# Shaping a nanobody against a bacterial acetyltransferase

A histidine stands on one helix of our target, an acetyltransferase from Gammaproteobacteria, offering a ring that can both make hydrogen bonds and rest against nonpolar side chains. A glutamate and a glutamine follow a turn later, and an aspartate lies on another helix nearby.

The target sequence: MVRAVEIKEALVTYQAIHHPMEKMFTVVLDQGHEAKVTYSQQGMVLHLDYSEVPEALRGKGYGGTMMEAVLHAIEQEGFKVVPECSYIKHYMDTHKDWAHLRAS

The starting nanobody: QVQLQESGGGLVQPGGSLRLSCAASGFSISTYGMRWYRQAPGEEREFVAFINIDGSVTNYADSVKGRFTISRDNGKNTLYLQMNSLKPEDTAVYFCVAIDLAGVRSWGQGTQVTVSS

Predicted starting complex, target first:
């Protein structure tokens, strides 16, 4: 008899919202805080030039959370990336799961 | 329950072709981005190919570009990987993955591909 009730706490998932007019992606984080990534665009290539995690949330892994959400949205929308922001470049250099998004 | 089941793997000679299938059950792939990954013994899983929800966007790992083609048939709820010009280094277990809008991944069980003379 299977009576085990596994109460899974919902994993908090973070979704990037694309703001094409402002040339940025935002990710709502905890307590109303928001990360952002801005870009300039050349055709289907996004030059990711700035990223920000609010100071209150720095050092807690939210940079990775921001990057996963933003790169997922970029992949779905069919863009390629030039990571001009040093944080983003380092993230993509160390997370090969996203290497296919780099513009050649 | 949400399930992905790969099939079509097997033993093939170098230069040969295989077509992998990934049948989904318990959900519709029509609202999911889809990927193929592979894993050789003793190695980490490696990205192979991506296709977006409507098939308008595809991406490939450099090691397979020009040889592999990802496609989807949402009406049959199935993802495909056509593999041509196979090489011994393509030997791996191949997994399909469904990715929802939040980036949450559901993995298949894998199918073995062996390229050997």
């Amino acid at each position: 008899m299977v009576r085990a009730v596994e109460i899974k706490e919902a994993l908090v998932t973070y979704q990037a919202i694309h703001h094409p007019m402002e040339k940025m992606f935002t990710v709502v984080l905890d307590q109303g805080h928001e990360a952002k990534v801005t870009y300039s665009q050349q055709g289907m290539v996004l030059h990711l030039d700035y990223s920000e995690v609010p100071e209150a949330l720095r050092g807690k892994g939210y940079g990775g959370t921001m990057m996963e959400a933003v790169l997922h949205a970029i992949e779905q929308e069919g863009f390629k990336v030039v990571p001009e922001c040093s944080y983003i470049k380092h993230y993509m250099d160390t997370h090969k799961d996203w290497a296919h998004l780099r513009a050649s | 329950q949400v399930q992905l089941q790969e099939s079509g793997g097997g033993l093939v000679q170098p230069g040969g072709s295989l077509r992998l299938s990934c049948a989904a059950s318990g959900f519709s792939i029509s609202t999911y981005g889809m990927r193929w990954y592979r894993q050789a013994p003793g190695e980490e899983r490696e990205f192979v190919a991506f296709i977006n929800i409507d098939g308008s966007v595809t991406n490939y790992a450099d090691s397979v570009k020009g040889r592999f083609t990802i496609s989807r048939d949402n009406g049959k709820n199935t993802l495909y990987l056509q593999m041509n010009s196979l090489k011994p280094e393509d030997t791996a277990v191949y997994f399909c993955v469904a990715i929802d809008l939040a980036g949450v991944r559901s993995w298949g069980q894998g199918t073995q591909v062996t390229v050997s003379s």

Numbering runs sequentially along each chain, without an antibody scheme. Residues belong to the binder unless labelled as the target's. The structures and the effect of every substitution come from computer prediction, and none is measured.

At the start, CDR3 meets that histidine, target H72, while CDR2 lies over target E75, Q76 and G78. R35 forms salt bridges with target E75 and D97, and R105 also pairs with target D97. Each round alters the parent sequence, meaning the best design so far.

Round 1. Q: What is the verdict on A102->P? A: Strongly unfavourable; predicted binding falls sharply. A102 in CDR3 only grazes target T13 and Y14, and the variant cannot be placed reliably. Proline restricts the backbone, which may not suit the loop in this sequence. The parent sequence stays.

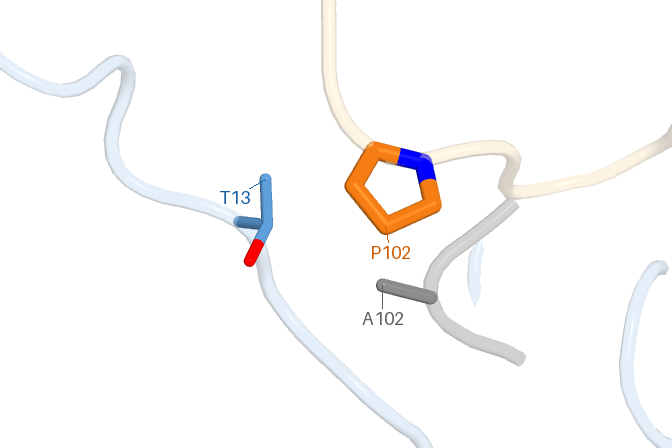
A102->P beside target T13, with the old side chain gray, the new one orange and target residues blue. Here and below, any dashes link polar atoms that lie close in one sampled model; some don't hold up in repeat predictions, and the text doesn't count them.

Round 2. Q: Could R35->I + F50->S + I53->S + L101->Y boost affinity? A: No, predicted binding is greatly reduced, and no dependable pose emerges. The set removes both the charge that pairs with target E75 and D97 and the ring covering target E75 and Q76, but the blame cannot be divided among four substitutions.

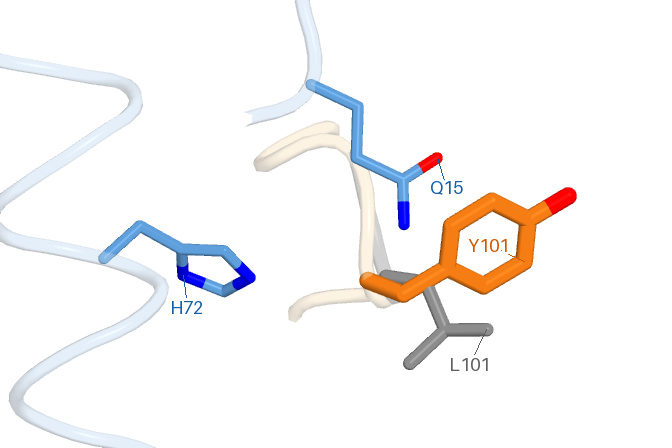
L101->Y with target Q15 and H72.

Round 3. Q: How does R35->V alter the interaction? A: The modelled interaction is severely diminished, leaving the binder's placement uncertain. Valine is short and neutral, so it cannot reproduce the salt bridges from CDR1 to target E75 and D97. This single change suggests that R35 is an anchor.

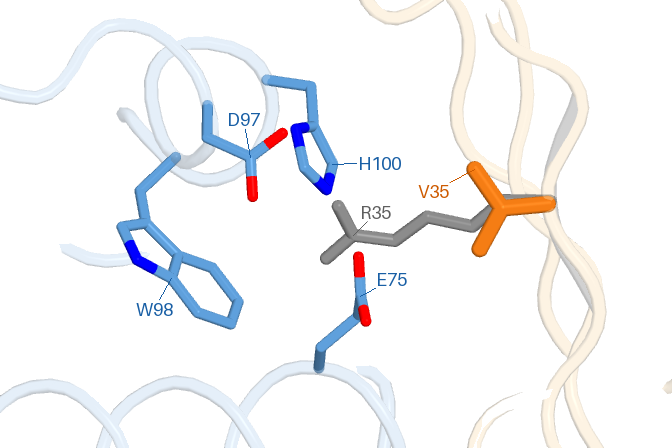
R35->V with target E75, D97, W98 and H100.

Round 4. Q: Does G33->S + N52->L + I53->R help or harm? A: Neither, really, in the prediction. S33 and R53 turn faint contacts with target Q76 into hydrogen bonds, while L52 trades a bond to that residue's backbone for packing. The pose shifts, and F50 loses its packing against target Q76, as does I99 against target H72. Gains and losses may cancel, and the parent sequence stays.

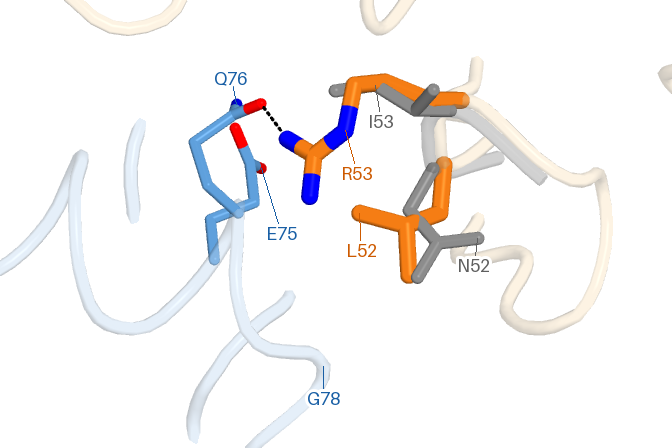
N52->L + I53->R with target E75, Q76 and G78.

Round 5. Q: Could N59->D give a tighter hold? A: Yes, a tighter hold is predicted. This CDR2 position goes from resting against target H100 to forming a salt bridge with target K80. As the pose shifts, K65 no longer sits near that same lysine, though R35 loses its bridge to target D97. Better charge matching plausibly explains the gain, and D59 is carried forward.

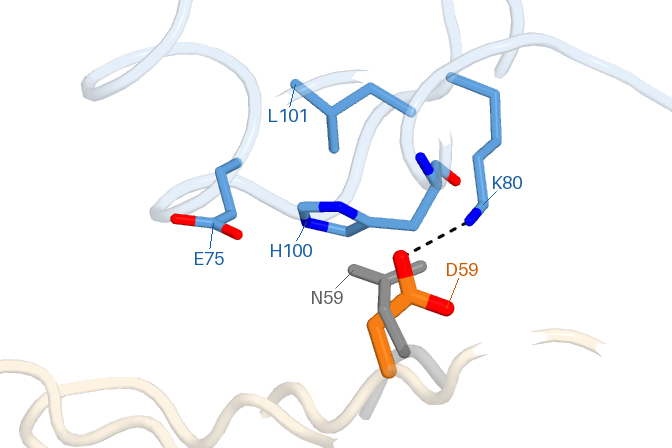
N59->D with the target's E75, K80, H100 and L101.

Round 6. Q: Is I99->V a gain, a loss or neutral? A: A large predicted loss. Valine shortens this CDR3 side chain by one carbon, and the pose moves. Yet both residues lie against target H72, so the contacts do not explain the drop.

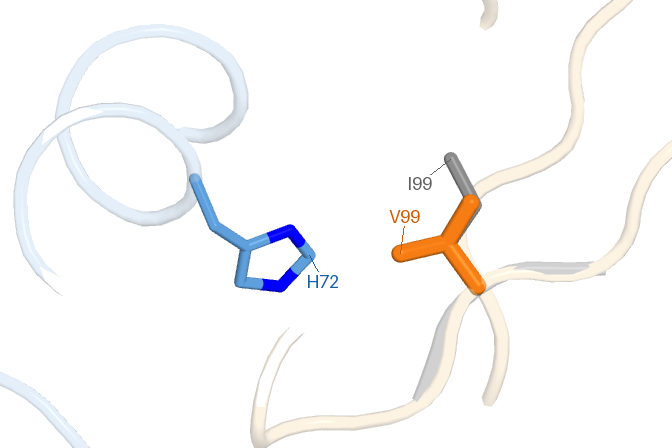
I99->V beside target H72.

Round 7. Q: What verdict does V104->R earn? A: Unfavourable; computed binding goes down. V104 in CDR3 has no lasting contact, and arginine merely brushes target L11 and T13. Its charge finds no partner here, though that is at best a partial explanation.

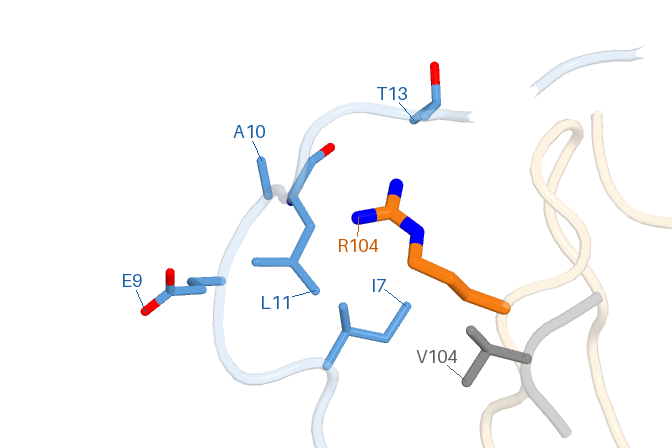
V104->R with target I7, E9, L11 and T13.

Round 8. Q: Could G33->N + A102->P + V104->R boost binding? A: Yes, the prediction is a boost. Three positions that lacked steady contacts now engage: N33 in CDR1 hydrogen bonds to target Q76, P102 nestles against target Q15, A69 and H72, and R104 bonds to the backbone of target K8. The pose shifts, bringing L101 against target T13. The proline and arginine each fared badly alone, so context seems to matter. All three join the parent sequence.

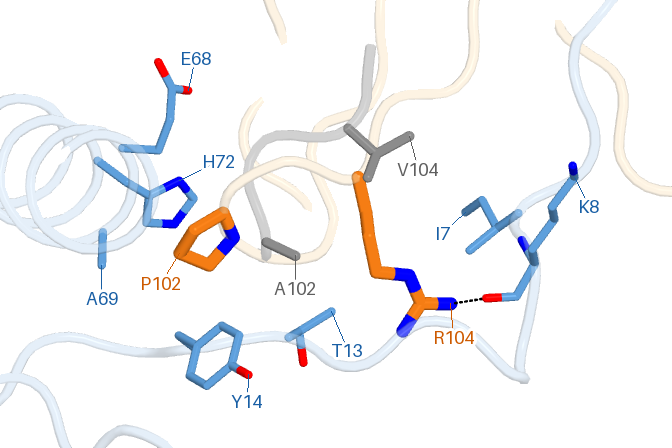
A102->P + V104->R with target K8, T13, A69 and H72.

Round 9. Q: What does N33->Q + D59->A + I99->L + L101->Y do to the interaction? A: It is predicted to be much diminished, with no trustworthy pose. Alanine cannot keep the salt bridge to target K80, and the larger Q33 and Y101 may fit poorly at target Q76 and T13. None of these effects is isolated.

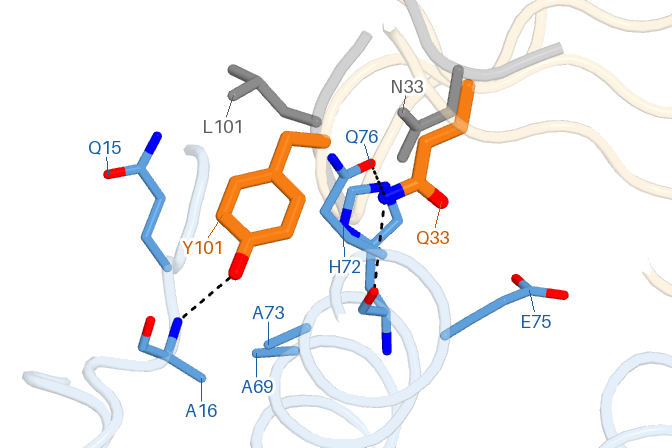
L101->Y + N33->Q with target Q15, H72 and Q76.

Round 10. Q: Plainly, does R35->K + D59->Y + L101->V + R105->E help or harm? A: It harms predicted binding badly, and the complex is left unresolved. E105 puts a negative charge where arginine paired with target D97, and Y59 cannot form the salt bridge to target K80. Lysine keeps the charge at 35 but lacks arginine's broad hydrogen-bonding tip. Any of these could contribute.

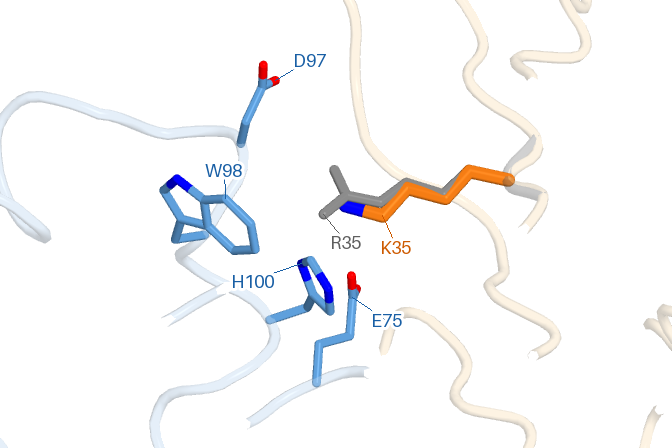
R35->K with target E75, D97, W98 and H100.

Round 11. Q: Could N52->Q + D100->W + L101->Y tighten the grip? A: No, a far looser grip is expected, with no clear docking arrangement. Lengthening N52 may disturb its bond to the backbone of target Q76, while two bulky aromatics could crowd CDR3 near target I7 and T13.

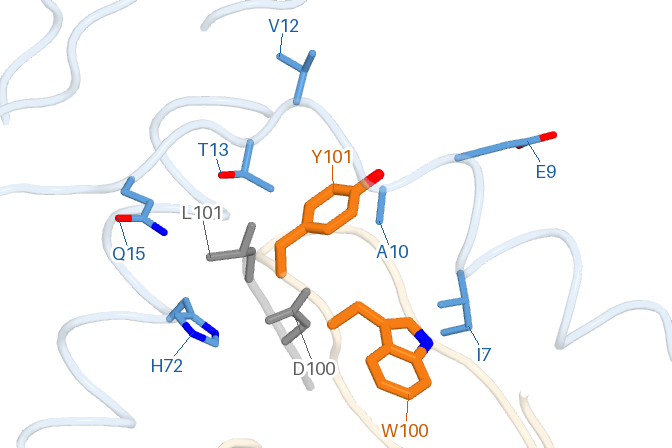
L101->Y + D100->W with target I7, T13, Q15 and H72.

Round 12. Q: Gain, loss or neutral for D59->N + L101->I + P102->A? A: A heavy computed loss. The salt bridge to target K80 becomes a hydrogen bond, I101 gives up leucine's contact with target T13, and A102 only skims target Q15 where proline sat snugly. R35 and N52 also lose bonds to the target backbone, so the damage appears widely spread.

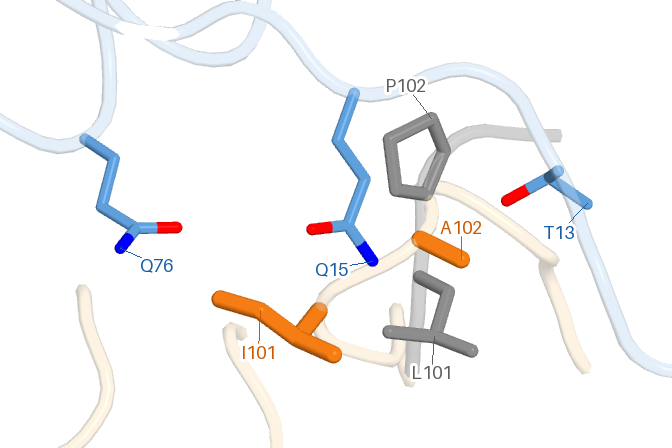
P102->A + L101->I with target T13, Q15 and Q76.

Round 13. Q: How would you judge Y32->I + D59->N + I99->V + D100->S? A: Favourable; predicted binding goes up. Position 32 in CDR1 lets go of target I7, N59 gives up the salt bridge to target K80, and V99 and S100 touch target H72 only lightly. Meanwhile R35 exchanges a backbone hydrogen bond with target D97 for a salt bridge. That may compensate, but the contacts explain the gain poorly. All four substitutions enter the parent sequence.

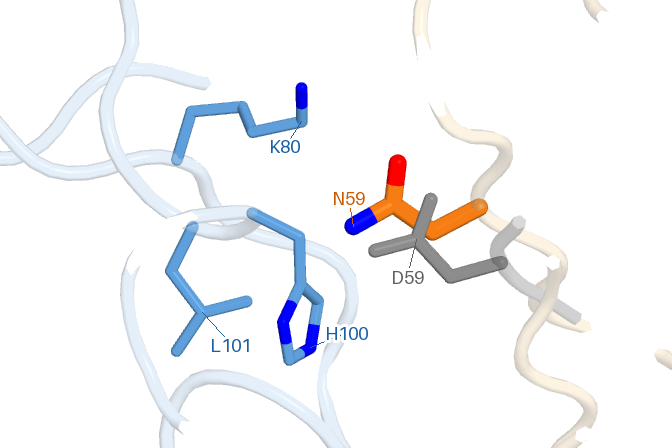
D59->N with the target's K80, H100 and L101.

Round 14. Q: Could F50->L raise affinity? A: No, modelled affinity drops steeply, and the binder has no convincing placement. F50 in CDR2 lies across target E75 and Q76. Leucine is also hydrophobic, so the ring's size and flat face are probably what this patch needs.

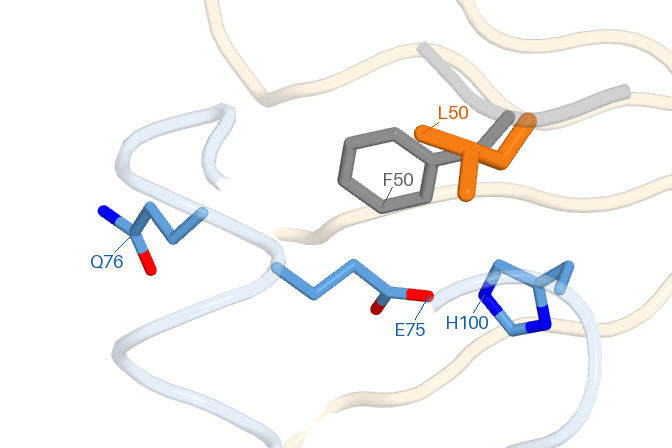
F50->L with target E75, Q76 and H100.

Round 15. Q: How does R104->W change the interaction? A: It leaves the predicted interaction essentially unaltered. R104 has no steady partner in the current parent sequence, and tryptophan just grazes target T13. The position now seems peripheral, and arginine stays.

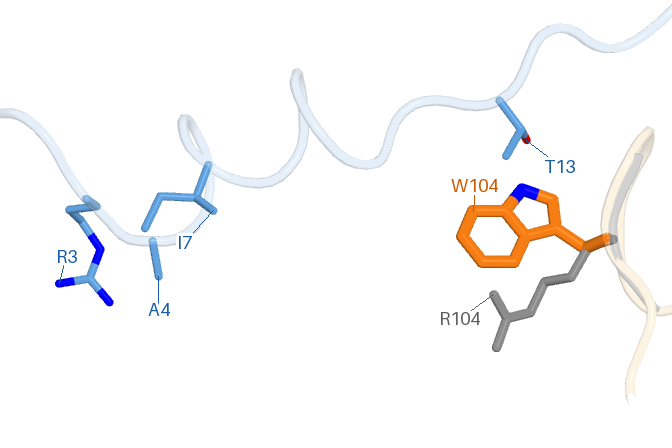
R104->W with target R3, A4, I7 and T13.

Round 16. Q: Is P102->A a help or a harm? A: A serious harm to computed binding, with no reliable pose. The proline ring fits against target Q15, A69 and H72 and may also hold CDR3 in shape. Alanine offers less surface and less rigidity. This isolated reversal suggests that the design now depends on the residue it could not accept in round 1.

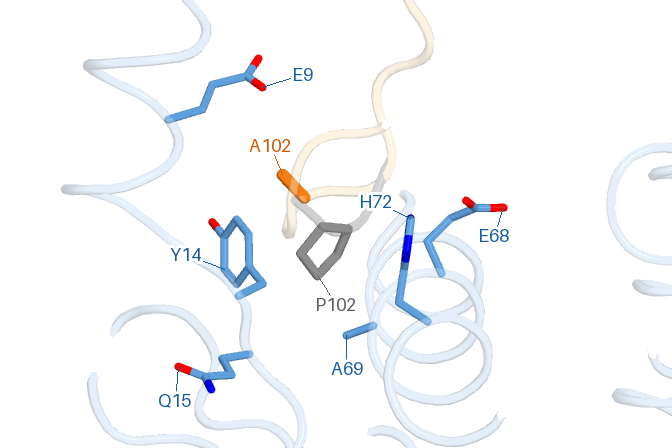
P102->A with target Q15, A69 and H72.

Round 17. Q: Could V57->H make the binder hold on more tightly? A: No, the predicted hold is looser. Histidine keeps this CDR2 position's contact with target G78 and adds packing and a backbone hydrogen bond at target E77. However, F50 comes away from target Q76, which may cost more than the new contacts return.

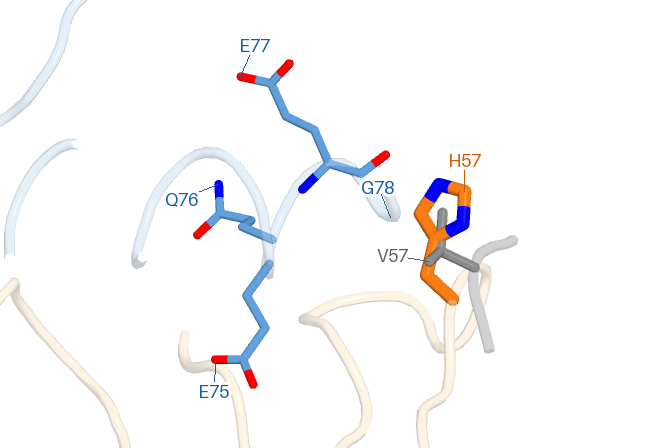
V57->H with target Q76, E77 and G78.

Round 18. Q: Should R105->Y be labelled gain, loss or neutral? A: A predicted loss. The salt bridge from CDR3 to target D97 gives way to a glancing contact with target W98. In the shifted pose, R35 also loses its bridge to target D97. Added contacts from Y37 and N59 apparently cannot replace the charge pairing.

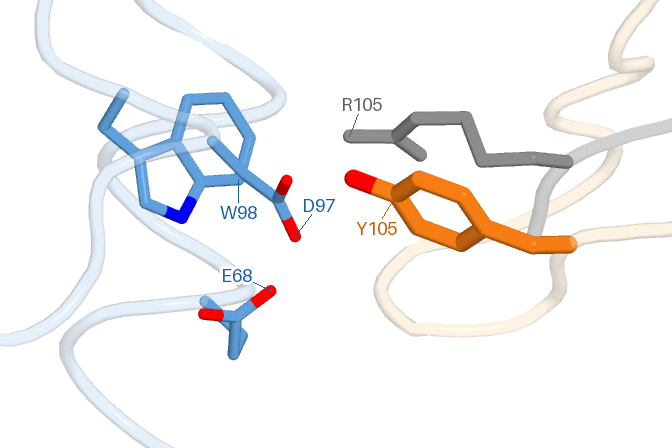
R105->Y with target E68, D97 and W98.

Round 19. Q: What is the verdict on R35->Y + L101->M + G103->N + R105->L? A: Very unfavourable; expected binding plunges, and no credible pose remains. Both arginines serving the acidic patch at target E75 and D97 are gone. Rounds 3 and 18 make that a likely cause, though the other CDR3 changes may contribute.

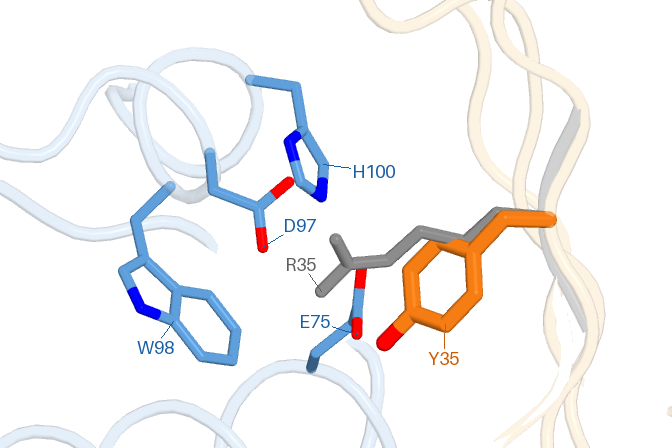
R35->Y with target E75, D97, W98 and H100.

The best design is the one from round 13, predicted to bind far better than the start. It carries Y32->I + G33->N + I99->V + D100->S + A102->P + V104->R, with position 59 back at asparagine.

The final sequence: QVQLQESGGGLVQPGGSLRLSCAASGFSISTINMRWYRQAPGEEREFVAFINIDGSVTNYADSVKGRFTISRDNGKNTLYLQMNSLKPEDTAVYFCVAVSLPGRRSWGQGTQVTVSS

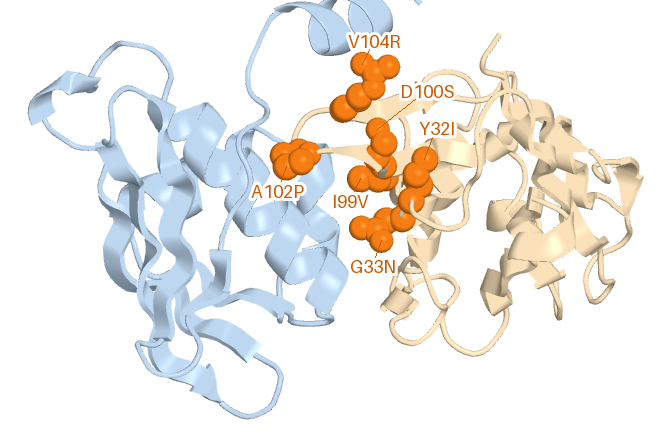
The whole final complex, with the target pale blue, the binder pale orange and side chains that differ from the start as orange spheres.

So what does this target want? The predictions favour arginines at 35 and 105 facing the acidic patch of target E75 and D97, and an aromatic ring at 50 across target E75 and Q76. In the final CDR3, they favour proline at 102 against target Q15, A69 and H72. Around these, N33 and N52 hydrogen bond to target Q76, V57 covers target G78, and L101 meets target T13. The framework adds Y37, E44 and F47 against target D97, K96 and H100 respectively, though no round tests them.

The predictions argue against neutralising either anchoring arginine, replacing F50 with leucine, removing the established proline or putting histidine at 57. Every variant that replaces the binder's L101 also does poorly, but always alongside other substitutions. Position 104 accepts arginine or tryptophan in the final design, while the preferences at 59, 99 and 102 change with the surrounding sequence, so those positions are best judged in combination.